Designing an antibody Fv against a Thiothrix PIN-family toxin

The starting design is an antibody Fv that sits on a largely helical surface of its target, the PIN-family toxin of a Thiothrix toxin-antitoxin system.

Target sequence: MNQEKKRVIFDTNALISAVIKPDSFPSFVFEYAKTHEHLFYSSATLAELRRVVDLPKFETYRRRFGDNREGFFLSYQEQATEANPAFTVTDCRDKDDNKFLALALSVDAEIIVSGDSDLLVLNPYQNIRILTIRQYAQDRGLAD

Starting design: VH: QITLKESGPTLVKPTQTLTLTCTVSGFSVRFNDVHWIRQPPGKALEWLGVINFRGKKDYNAAFMSRLTITKDNSKNQVVLTMNNMDPVDTATYYCARVENNHEVIDYWGQGTLVTVSS VL: DIQMTQSPSSLSASVGDRVTITCKASQDVLELLAWYQQKPGKAPKLLIYDASNRATGVPDRFSGSGYGTDFTFTISSLQPEDIATYFCQQYLYLPETFGQGTKLEIK

Folding the sequences together gives this model.
């Protein structure tokens, strides 16, 4: 009970497996984060996630593992906080990833959990740690 | 350094039960999935089953009536038990780890040859 | 079960040659296909995952391509140390299944 909640942002790549493979390790880590952290998203990051998980390439995953999209988004939006930055940044080589950095600055996030090398290479971004799912899990005692 | 090592008998008589132990280092079976795969001499690799990080098991239907996979998180070991061995079960047996982000087997044990004969 | 059929079963090539091995799945496996290298008496080694991504530390001469049912593995310039058996694996459906292997030799 002595572990304080951290302000945490998950990028799109880190969330895809939690949506399409509910029994996976990434899904387990994200379920932990929903109840043990302060999670944030923006309208832009949520829209990107909705668009990506709806891609046709995930149709076979949905047949294999079930369609978990509705339950995921209801839970995510219920348990996380929406914040919309009033500014932009240009520090990431991939311009589509700058919205995660702007969100993190606007909410004074402590951690970005990412599967994207263009974000990961920026670690640390000011006082914000940018970690893989595995590194986040290690930090929280959920992995080796 | 990630390693897996299979240990157990190398010779088993028909009808006997095979027990193989996979001892891993450099990662924990508490947080990682481990698969068992075998290769009969001169034949393709055959997937036997998996125990996931939560302890959920999935078996190849061709073997599931005589196959059990268990693990001991404290010993960092995964155990394969296969009943009623037959000479056609002669094979090299491997345990293997799955890479979490891409869910692909990335590290294999060295393998152990199990011969089933009188 | 999904059958994985490799072609050819064996191959002999000279150092410097471009080598191509194909793998055909009996059903759509998306990009969830891996390629492994196995030398005699050694553990298999992951080379390519998700059809086209090189695993860490794998030389640039190894590449993979494909989606769905038809997959190709290429060694752009064969080296003496590449003598091995190569095999594909699908990991979308259980049981996971493997190609029969392609034995590569230097002539």
């Amino acid at each position: 009970m002595n572990q304080e909640k951290k302000r945490v942002i998950f990028d799109t790549n880190a969330l895809i497996s939690a949506v399409i493979k509910p029994d996976s390790f990434p899904s387990f880590v994200f379920e932990y984060a929903k109840t043990h952290e302060h999670l944030f998203y923006s309208s832009a990051t949520l829209a990107e996630l909705r668009r990506v998980v709806d891609l046709p390439k995930f149709e076979t995953y949905r047949r294999r593992f079930g369609d978990n999209r509705e339950g995921f988004f209801l839970s995510y939006q219920e348990q996380a906080t929406e914040a919309n930055p009033a500014f932009t940044v240009t520090d990431c080589r991939d311009k589509d990833d700058n919205k995660f950095l702007a969100l993190a600055l606007s909410v004074d996030a402590e951690i970005i959990v990412s599967g994207d090398s263009d974000l990961l290479v920026l670690n640390p971004y000011q006082n914000i740690r940018i970690l893989t799912i595995r590194q986040y899990a290690q930090d929280r005692g959920l992995a080796d | 350094q990630i390693t897996l090592k299979e240990s157990g008998p190398t010779l088993v008589k028909p009808t006997q039960t095979l027990t193989l132990t996979c001892t891993v280092s450099g990662f924990s079976v508490r947080f990682n999935d481990v698969h068992w795969i075998r290769q009969p001499p001169g034949k393709a690799l055959e997937w036997l089953g998996v125990i996931n990080f939560r302890g959920k098991k999935d078996y190849n239907a061709a073997f599931m009536s005589r196959l059990t996979i268990t693990k001991d998180n404290s010993k960092n070991q995964v155990v394969l038990t296969m009943n009623n061995m037959d000479p056609v079960d002669t094979a090299t047996y491997y345990c293997a780890r799955v890479e979490n982000n891409h869910e692909v087997i990335d590290y294999w044990g060295q393998g152990t040859l199990v011969t089933v004969s009188s | 079960d999904i059958q994985m059929t490799q072609s050819p079963s064996s191959l002999s090539a000279s150092v410097g040659d471009r080598v191509t091995i194909t793998c055909k799945a009996s059903q759509d496996v998306l990009e969830l296909l891996a390629w492994y290298q196995q030398k005699p008496g050694k553990a298999p080694k992951l080379l390519i995952y998700d059809a086209s991504n090189r695993a860490t530390g794998v030389p640039d001469r190894f590449s993979g391509s494909g989606y769905g049912t038809d997959f190709t593995f290429t060694i752009s310039s064969l080296q003496p140390e590449d003598i091995a058996t190569y095999f594909c694996q699908q990991y979308l459906y259980l049981p996971e299944t493997f190609g029969q292997g392609t034995k590569l030799e230097i002539k």

Numbering is sequential along each chain, and binder residues are marked VH or VL. In CDR-H2, VH F53 rests against target S24, F25 and F28, VH R54 also meets target F28, and VH K56 forms a salt bridge with target D23. CDR-H1 lies along the target's tail, L142 to D144. In CDR-H3, VH N100 touches target F25 and VH E103 pairs with target K21. The VL loops cover target T60, Y61 and R64.

Every structure and outcome here is computed, and none is measured in an assay. Each variant is built on and compared with the baseline, the best design so far.

1. Problem: Should VH F53→M go into the affinity-maturation round? Solution: No; it is predicted to undermine binding. The phenylalanine lies against target S24, F25 and F28, whereas the methionine variant cannot be placed reliably on the target. Methionine is hydrophobic but flexible, so a plausible inference is that this aromatic patch prefers a flat, rigid ring. The starting design remains the baseline.

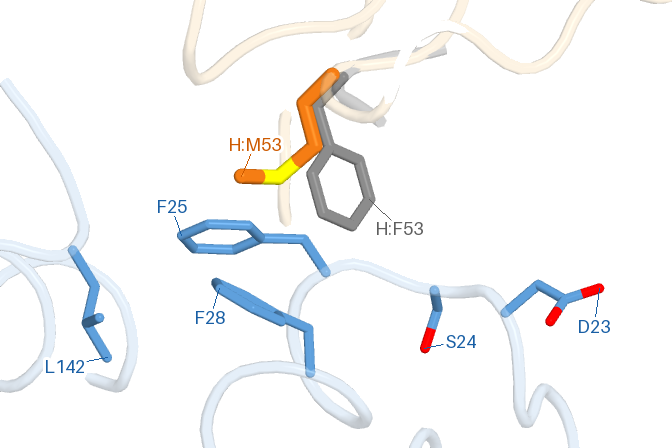
VH F53→M is laid onto the earlier design's pose, with the old side chain gray, the new one orange, and target D23, S24, F25, F28 and L142 blue. Dashes in these pictures mark polar contacts in a single prediction; the discussion ignores those that don't recur across predictions.

2. Problem: Does VH N101→D weaken the interaction with the target? Solution: No, the modelled interaction tightens greatly. The asparagine in CDR-H3 has no lasting contact, but aspartate hydrogen-bonds to target T132 and the backbone of I133 and R134, while nestling against T132 and R134. A short carboxylate probably suits these backbone amides and the nearby positive charge. VH N100 also gains contact with target R134. The gain comes even though VH R97 now sits near that like-charged arginine and VH K56 loses its salt bridge. This variant becomes the baseline.

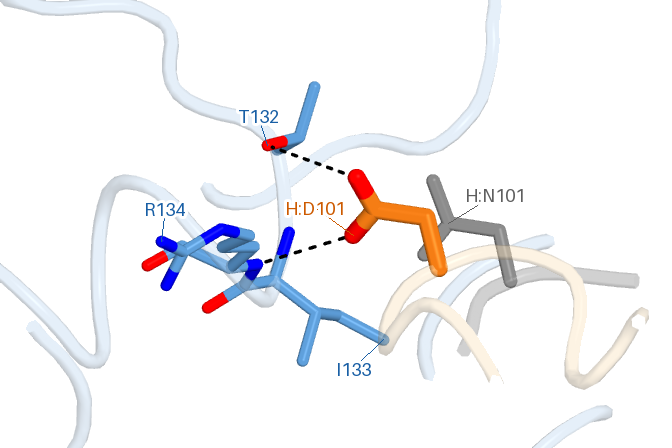
VH N101→D is shown with target T132, I133 and R134.

3. Problem: Might the variant with VH V104→P and VL L94→P be expected to bind more poorly? Solution: Yes, far poorer binding is expected. VH V104 has no stable contact and VL L94 only grazes target R64, yet the variant has no dependable pose. Proline restricts the backbone and removes an amide hydrogen, so either mutation may distort its CDR3 loop. Neither is kept.

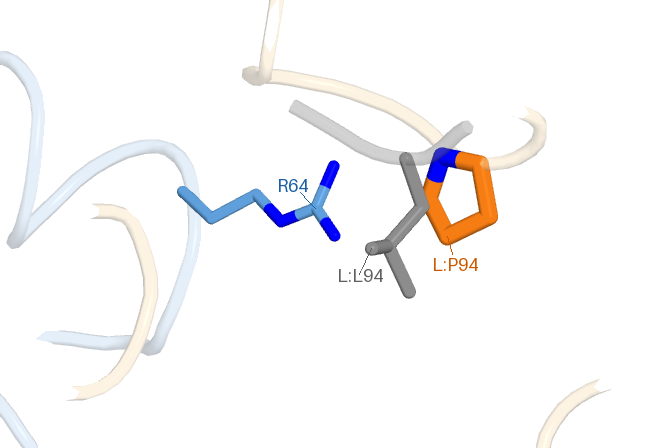
VL L94→P is shown with target R64.

4. Problem: Should VL L92→F go into affinity maturation? Solution: It is optional; predicted binding is about the same. Both residues hydrogen-bond to target R64 through their backbone, and the ring adds contact with target T60 and Y61. Elsewhere, VH E103 gains a hydrogen bond to the backbone of target F25, while VL Y93 stops resting on target R64. These changes may offset one another. The baseline keeps leucine.

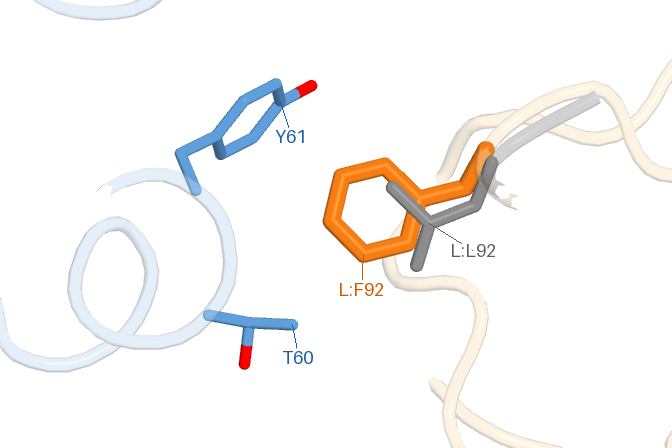
VL L92→F is shown with target T60 and Y61.

5. Problem: Do VH D101→E and VL L32→F together weaken the interaction? Solution: Yes, the predicted interaction is much weaker. VL position 32 touches target Y61 with either side chain, but the glutamate loses the aspartate's whole hold on target T132, I133 and R134. VH N100 also parts from target R134, and new links from VH N32 to target D144 and VH K56 to target D23 do not compensate. Glutamate's extra length is the likelier cause, though the pairing leaves that unproven. The baseline stands.

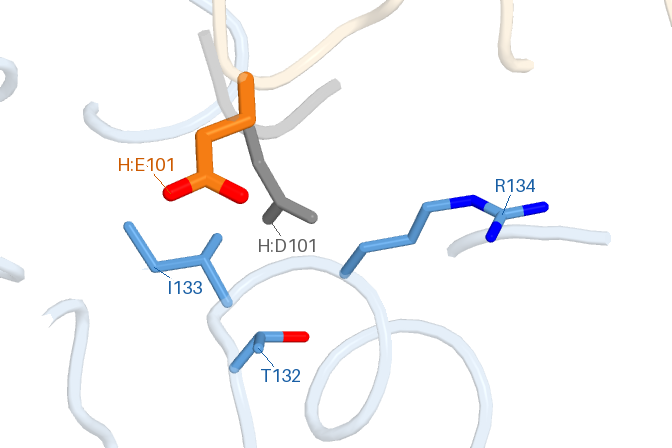
VH D101→E is shown with target T132, I133 and R134.

6. Problem: Might the VH N100→Q variant bind more poorly? Solution: No; it is predicted to bind better. Glutamine lies against target F25 and R134 just as asparagine does, so its own contacts do not explain the gain. The longer amide may let neighbouring residues settle: VH N32 now hydrogen-bonds to target D144, VH K56 regains its salt bridge with target D23, and VH E103 meets target S24. The mutation joins the baseline.

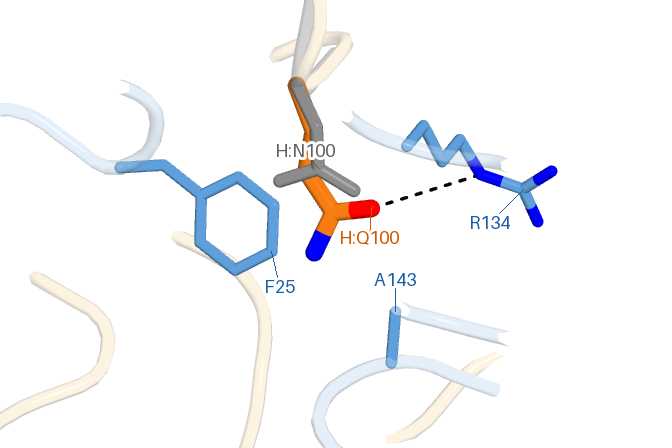
VH N100→Q is shown with target F25, R134 and A143.

7. Problem: Should VH S28→Y and VH Q100→S be taken forward? Solution: No; together they are predicted to undermine binding severely. Tyrosine keeps the backbone hydrogen bond to target D144 but trades the side-chain bond for simple contact. Serine at VH position 100 still touches target F25 but no longer reaches R134, and VH D101 loses its bonds to target T132 and I133. The shorter side chain may leave CDR-H3 less well braced, although either mutation could contribute. Both are dropped.

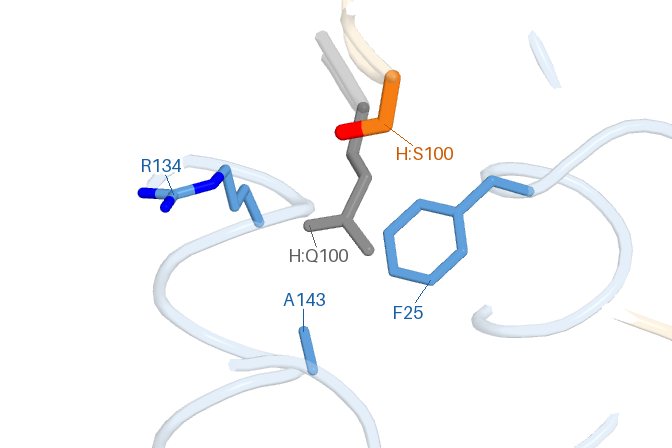
VH Q100→S is shown with target F25, R134 and A143.

8. Problem: Does VH R54→Y weaken the interaction? Solution: Yes, the computed interaction weakens sharply. Arginine lies against target F28, whereas tyrosine leaves that ring and only brushes target D23. In CDR-H3, VH Q100 loses target R134, and VH D101 loses its bonds to target T132 and I133. Arginine's long, flat-tipped cation suits an aromatic face, and removing it may shift the whole Fv. The baseline keeps arginine.

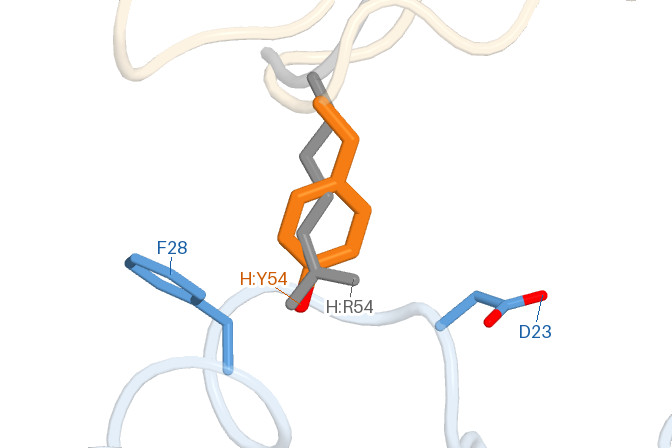
VH R54→Y is shown with target D23 and F28.

9. Problem: Might the VL L92→D variant be expected to bind more poorly? Solution: Yes, much poorer binding is expected. Aspartate retains the backbone hydrogen bond to target R64 and adds a salt bridge with it. However, VH Q100 again loses target R134, and VH D101 its bonds to target T132 and I133. The new charge pair may draw the Fv away from a more valuable fit at CDR-H3. The baseline is unchanged.

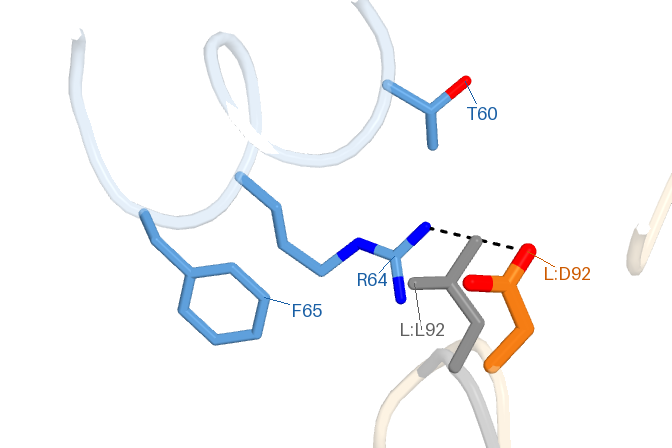
VL L92→D is shown with target T60, R64 and F65.

10. Problem: Should VH S28→R and VL E31→W go into the maturation round? Solution: Yes; the pair is predicted to boost binding greatly. Arginine keeps the backbone hydrogen bond to target D144 and replaces serine's side-chain bond with close contact and a salt bridge. In CDR-L1, glutamate only skims target Y61, while tryptophan lies against target I16, I20 and F58. VL Q27 and VL D28 pick up target R64 and T60 respectively, though VH E103 loses its salt bridge with target K21. A cation at an acidic tail and a large ring on a hydrophobic patch both make chemical sense, but their shares cannot be separated. Both enter the baseline.

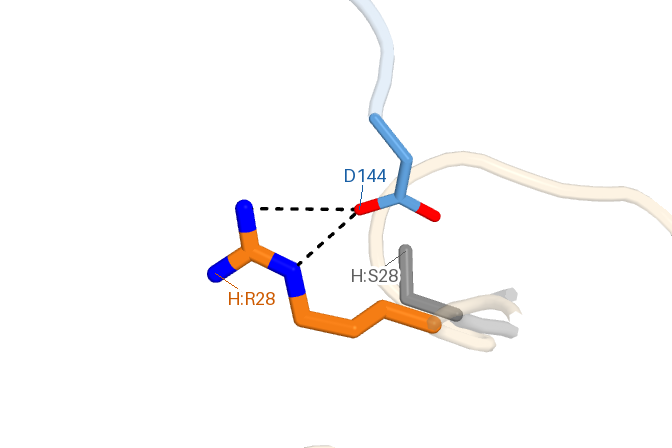
VH S28→R is shown with target D144.

11. Problem: Do VH F27→K and VH F53→R weaken the interaction? Solution: Yes, it is predicted to weaken greatly, and no trustworthy pose emerges. VH F27 scarcely reaches target D144 but may help shape CDR-H1, while VH F53 covers target S24, F25 and F28. Replacing either ring with a flexible cation could be responsible. Neither mutation is kept.

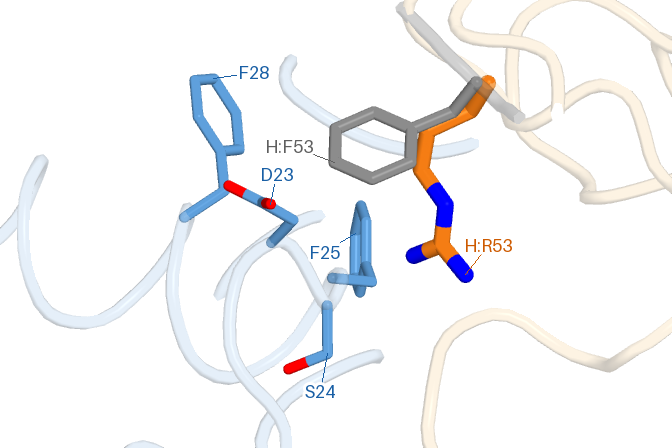
VH F53→R is laid onto the earlier design's pose beside target D23, S24, F25 and F28.

12. Problem: Might the variant with VH R28→S and VH D101→E bind more poorly? Solution: Yes, far poorer binding is predicted. Serine hydrogen-bonds to target D144 but gives up the salt bridge. Glutamate leaves target T132, I133 and R134 and merely grazes target P26. A new hydrogen bond from VH Q100 to target R134 and a restored salt bridge from VH E103 to target K21 do not make up the loss. As in variant 5, glutamate appears too long, but again it is not tested alone. The baseline stands.

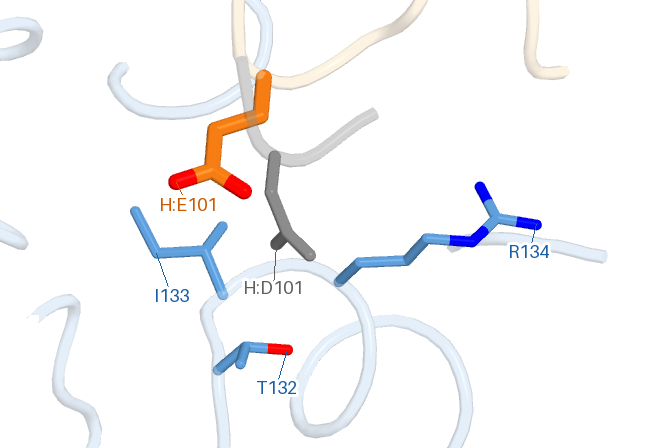
VH D101→E is shown beside target T132, I133 and R134.

13. Problem: Should VH F53→P and VL E96→Y be taken forward? Solution: No; predicted binding falls steeply. Proline removes the ring that meets target S24, F25 and F28 and may bend CDR-H2, while tyrosine replaces a glutamate that hardly touches target K21. The variant cannot be positioned with confidence, so suspicion of the proline rests mainly on the earlier mutations at that site. Both are left out.

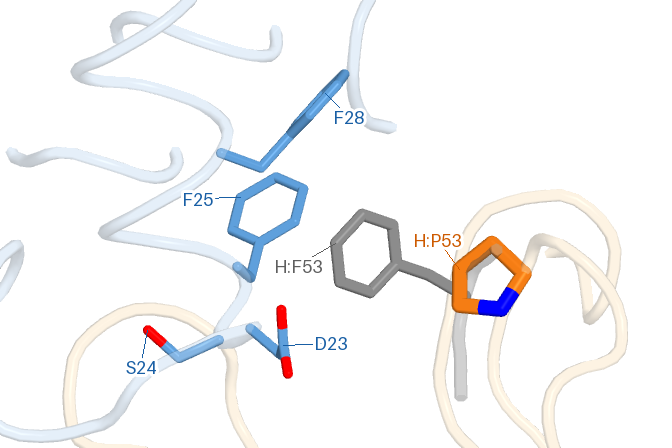
VH F53→P is laid onto the earlier design's pose beside target D23, S24, F25 and F28.

14. Problem: Does VH F53→D weaken the interaction? Solution: Yes, the modelled interaction is far weaker, with no reliable pose. In place of the ring on target S24, F25 and F28, aspartate would put a small, charged group against a mostly nonpolar patch near the acidic target D23. Lost packing and charge repulsion are both plausible causes. The baseline keeps phenylalanine.

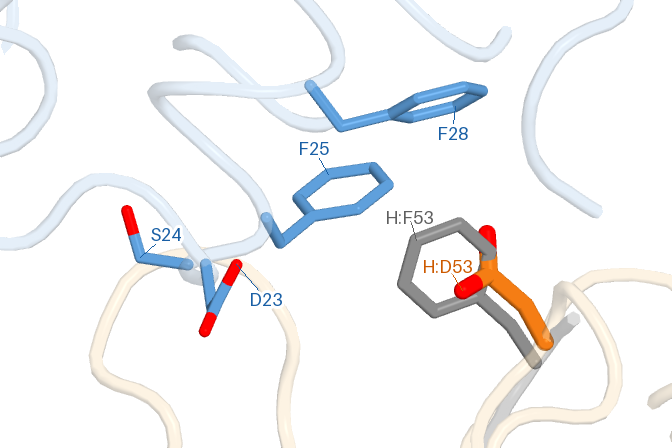
VH F53→D is shown with target D23, S24, F25 and F28.

The best design overall is variant 10, which carries VH S28→R, VH N100→Q, VH N101→D and VL E31→W. Its interface is modelled with confidence, and it is predicted to bind far better than the start.

Final design: VH: QITLKESGPTLVKPTQTLTLTCTVSGFRVRFNDVHWIRQPPGKALEWLGVINFRGKKDYNAAFMSRLTITKDNSKNQVVLTMNNMDPVDTATYYCARVEQDHEVIDYWGQGTLVTVSS VL: DIQMTQSPSSLSASVGDRVTITCKASQDVLWLLAWYQQKPGKAPKLLIYDASNRATGVPDRFSGSGYGTDFTFTISSLQPEDIATYFCQQYLYLPETFGQGTKLEIK

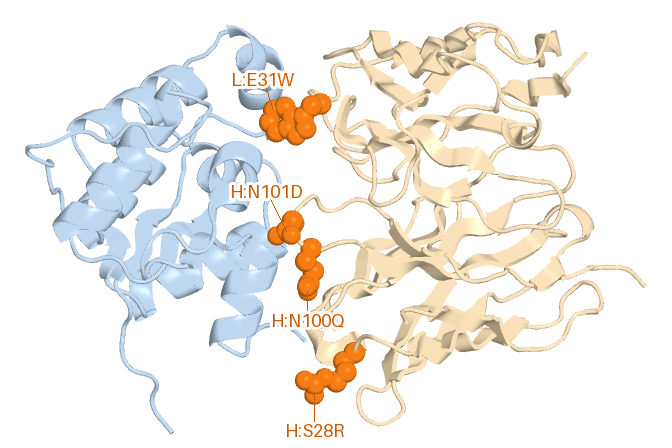
The whole final complex is shown with the target pale blue, the binder pale orange, and the side chains that differ from the start as orange spheres.

For this target, the predictions favor a short carboxylate at VH position 101 against target T132, I133 and R134, with glutamine at VH position 100 spanning target F25 and R134. They favor phenylalanine at VH position 53 on target F25 and F28, and arginine at VH position 54 on target F28. Single mutations support each of these choices. Arginine at VH position 28, for target D144, and tryptophan at VL position 31, for target I16, I20 and F58, are supported as a pair. VL position 92 accepts either hydrophobic residue tried, leucine or phenylalanine.

The predictions argue against removing the ring at VH position 53, and against tyrosine at VH position 54 or aspartate at VL position 92. Less certainly, because the mutations come in pairs, they disfavor glutamate at VH position 101, serine at VH position 100, and prolines at VH position 104 and VL position 94. Above all, they favor keeping CDR-H3 seated on target T132 to R134, even when a mutation offers a new salt bridge elsewhere.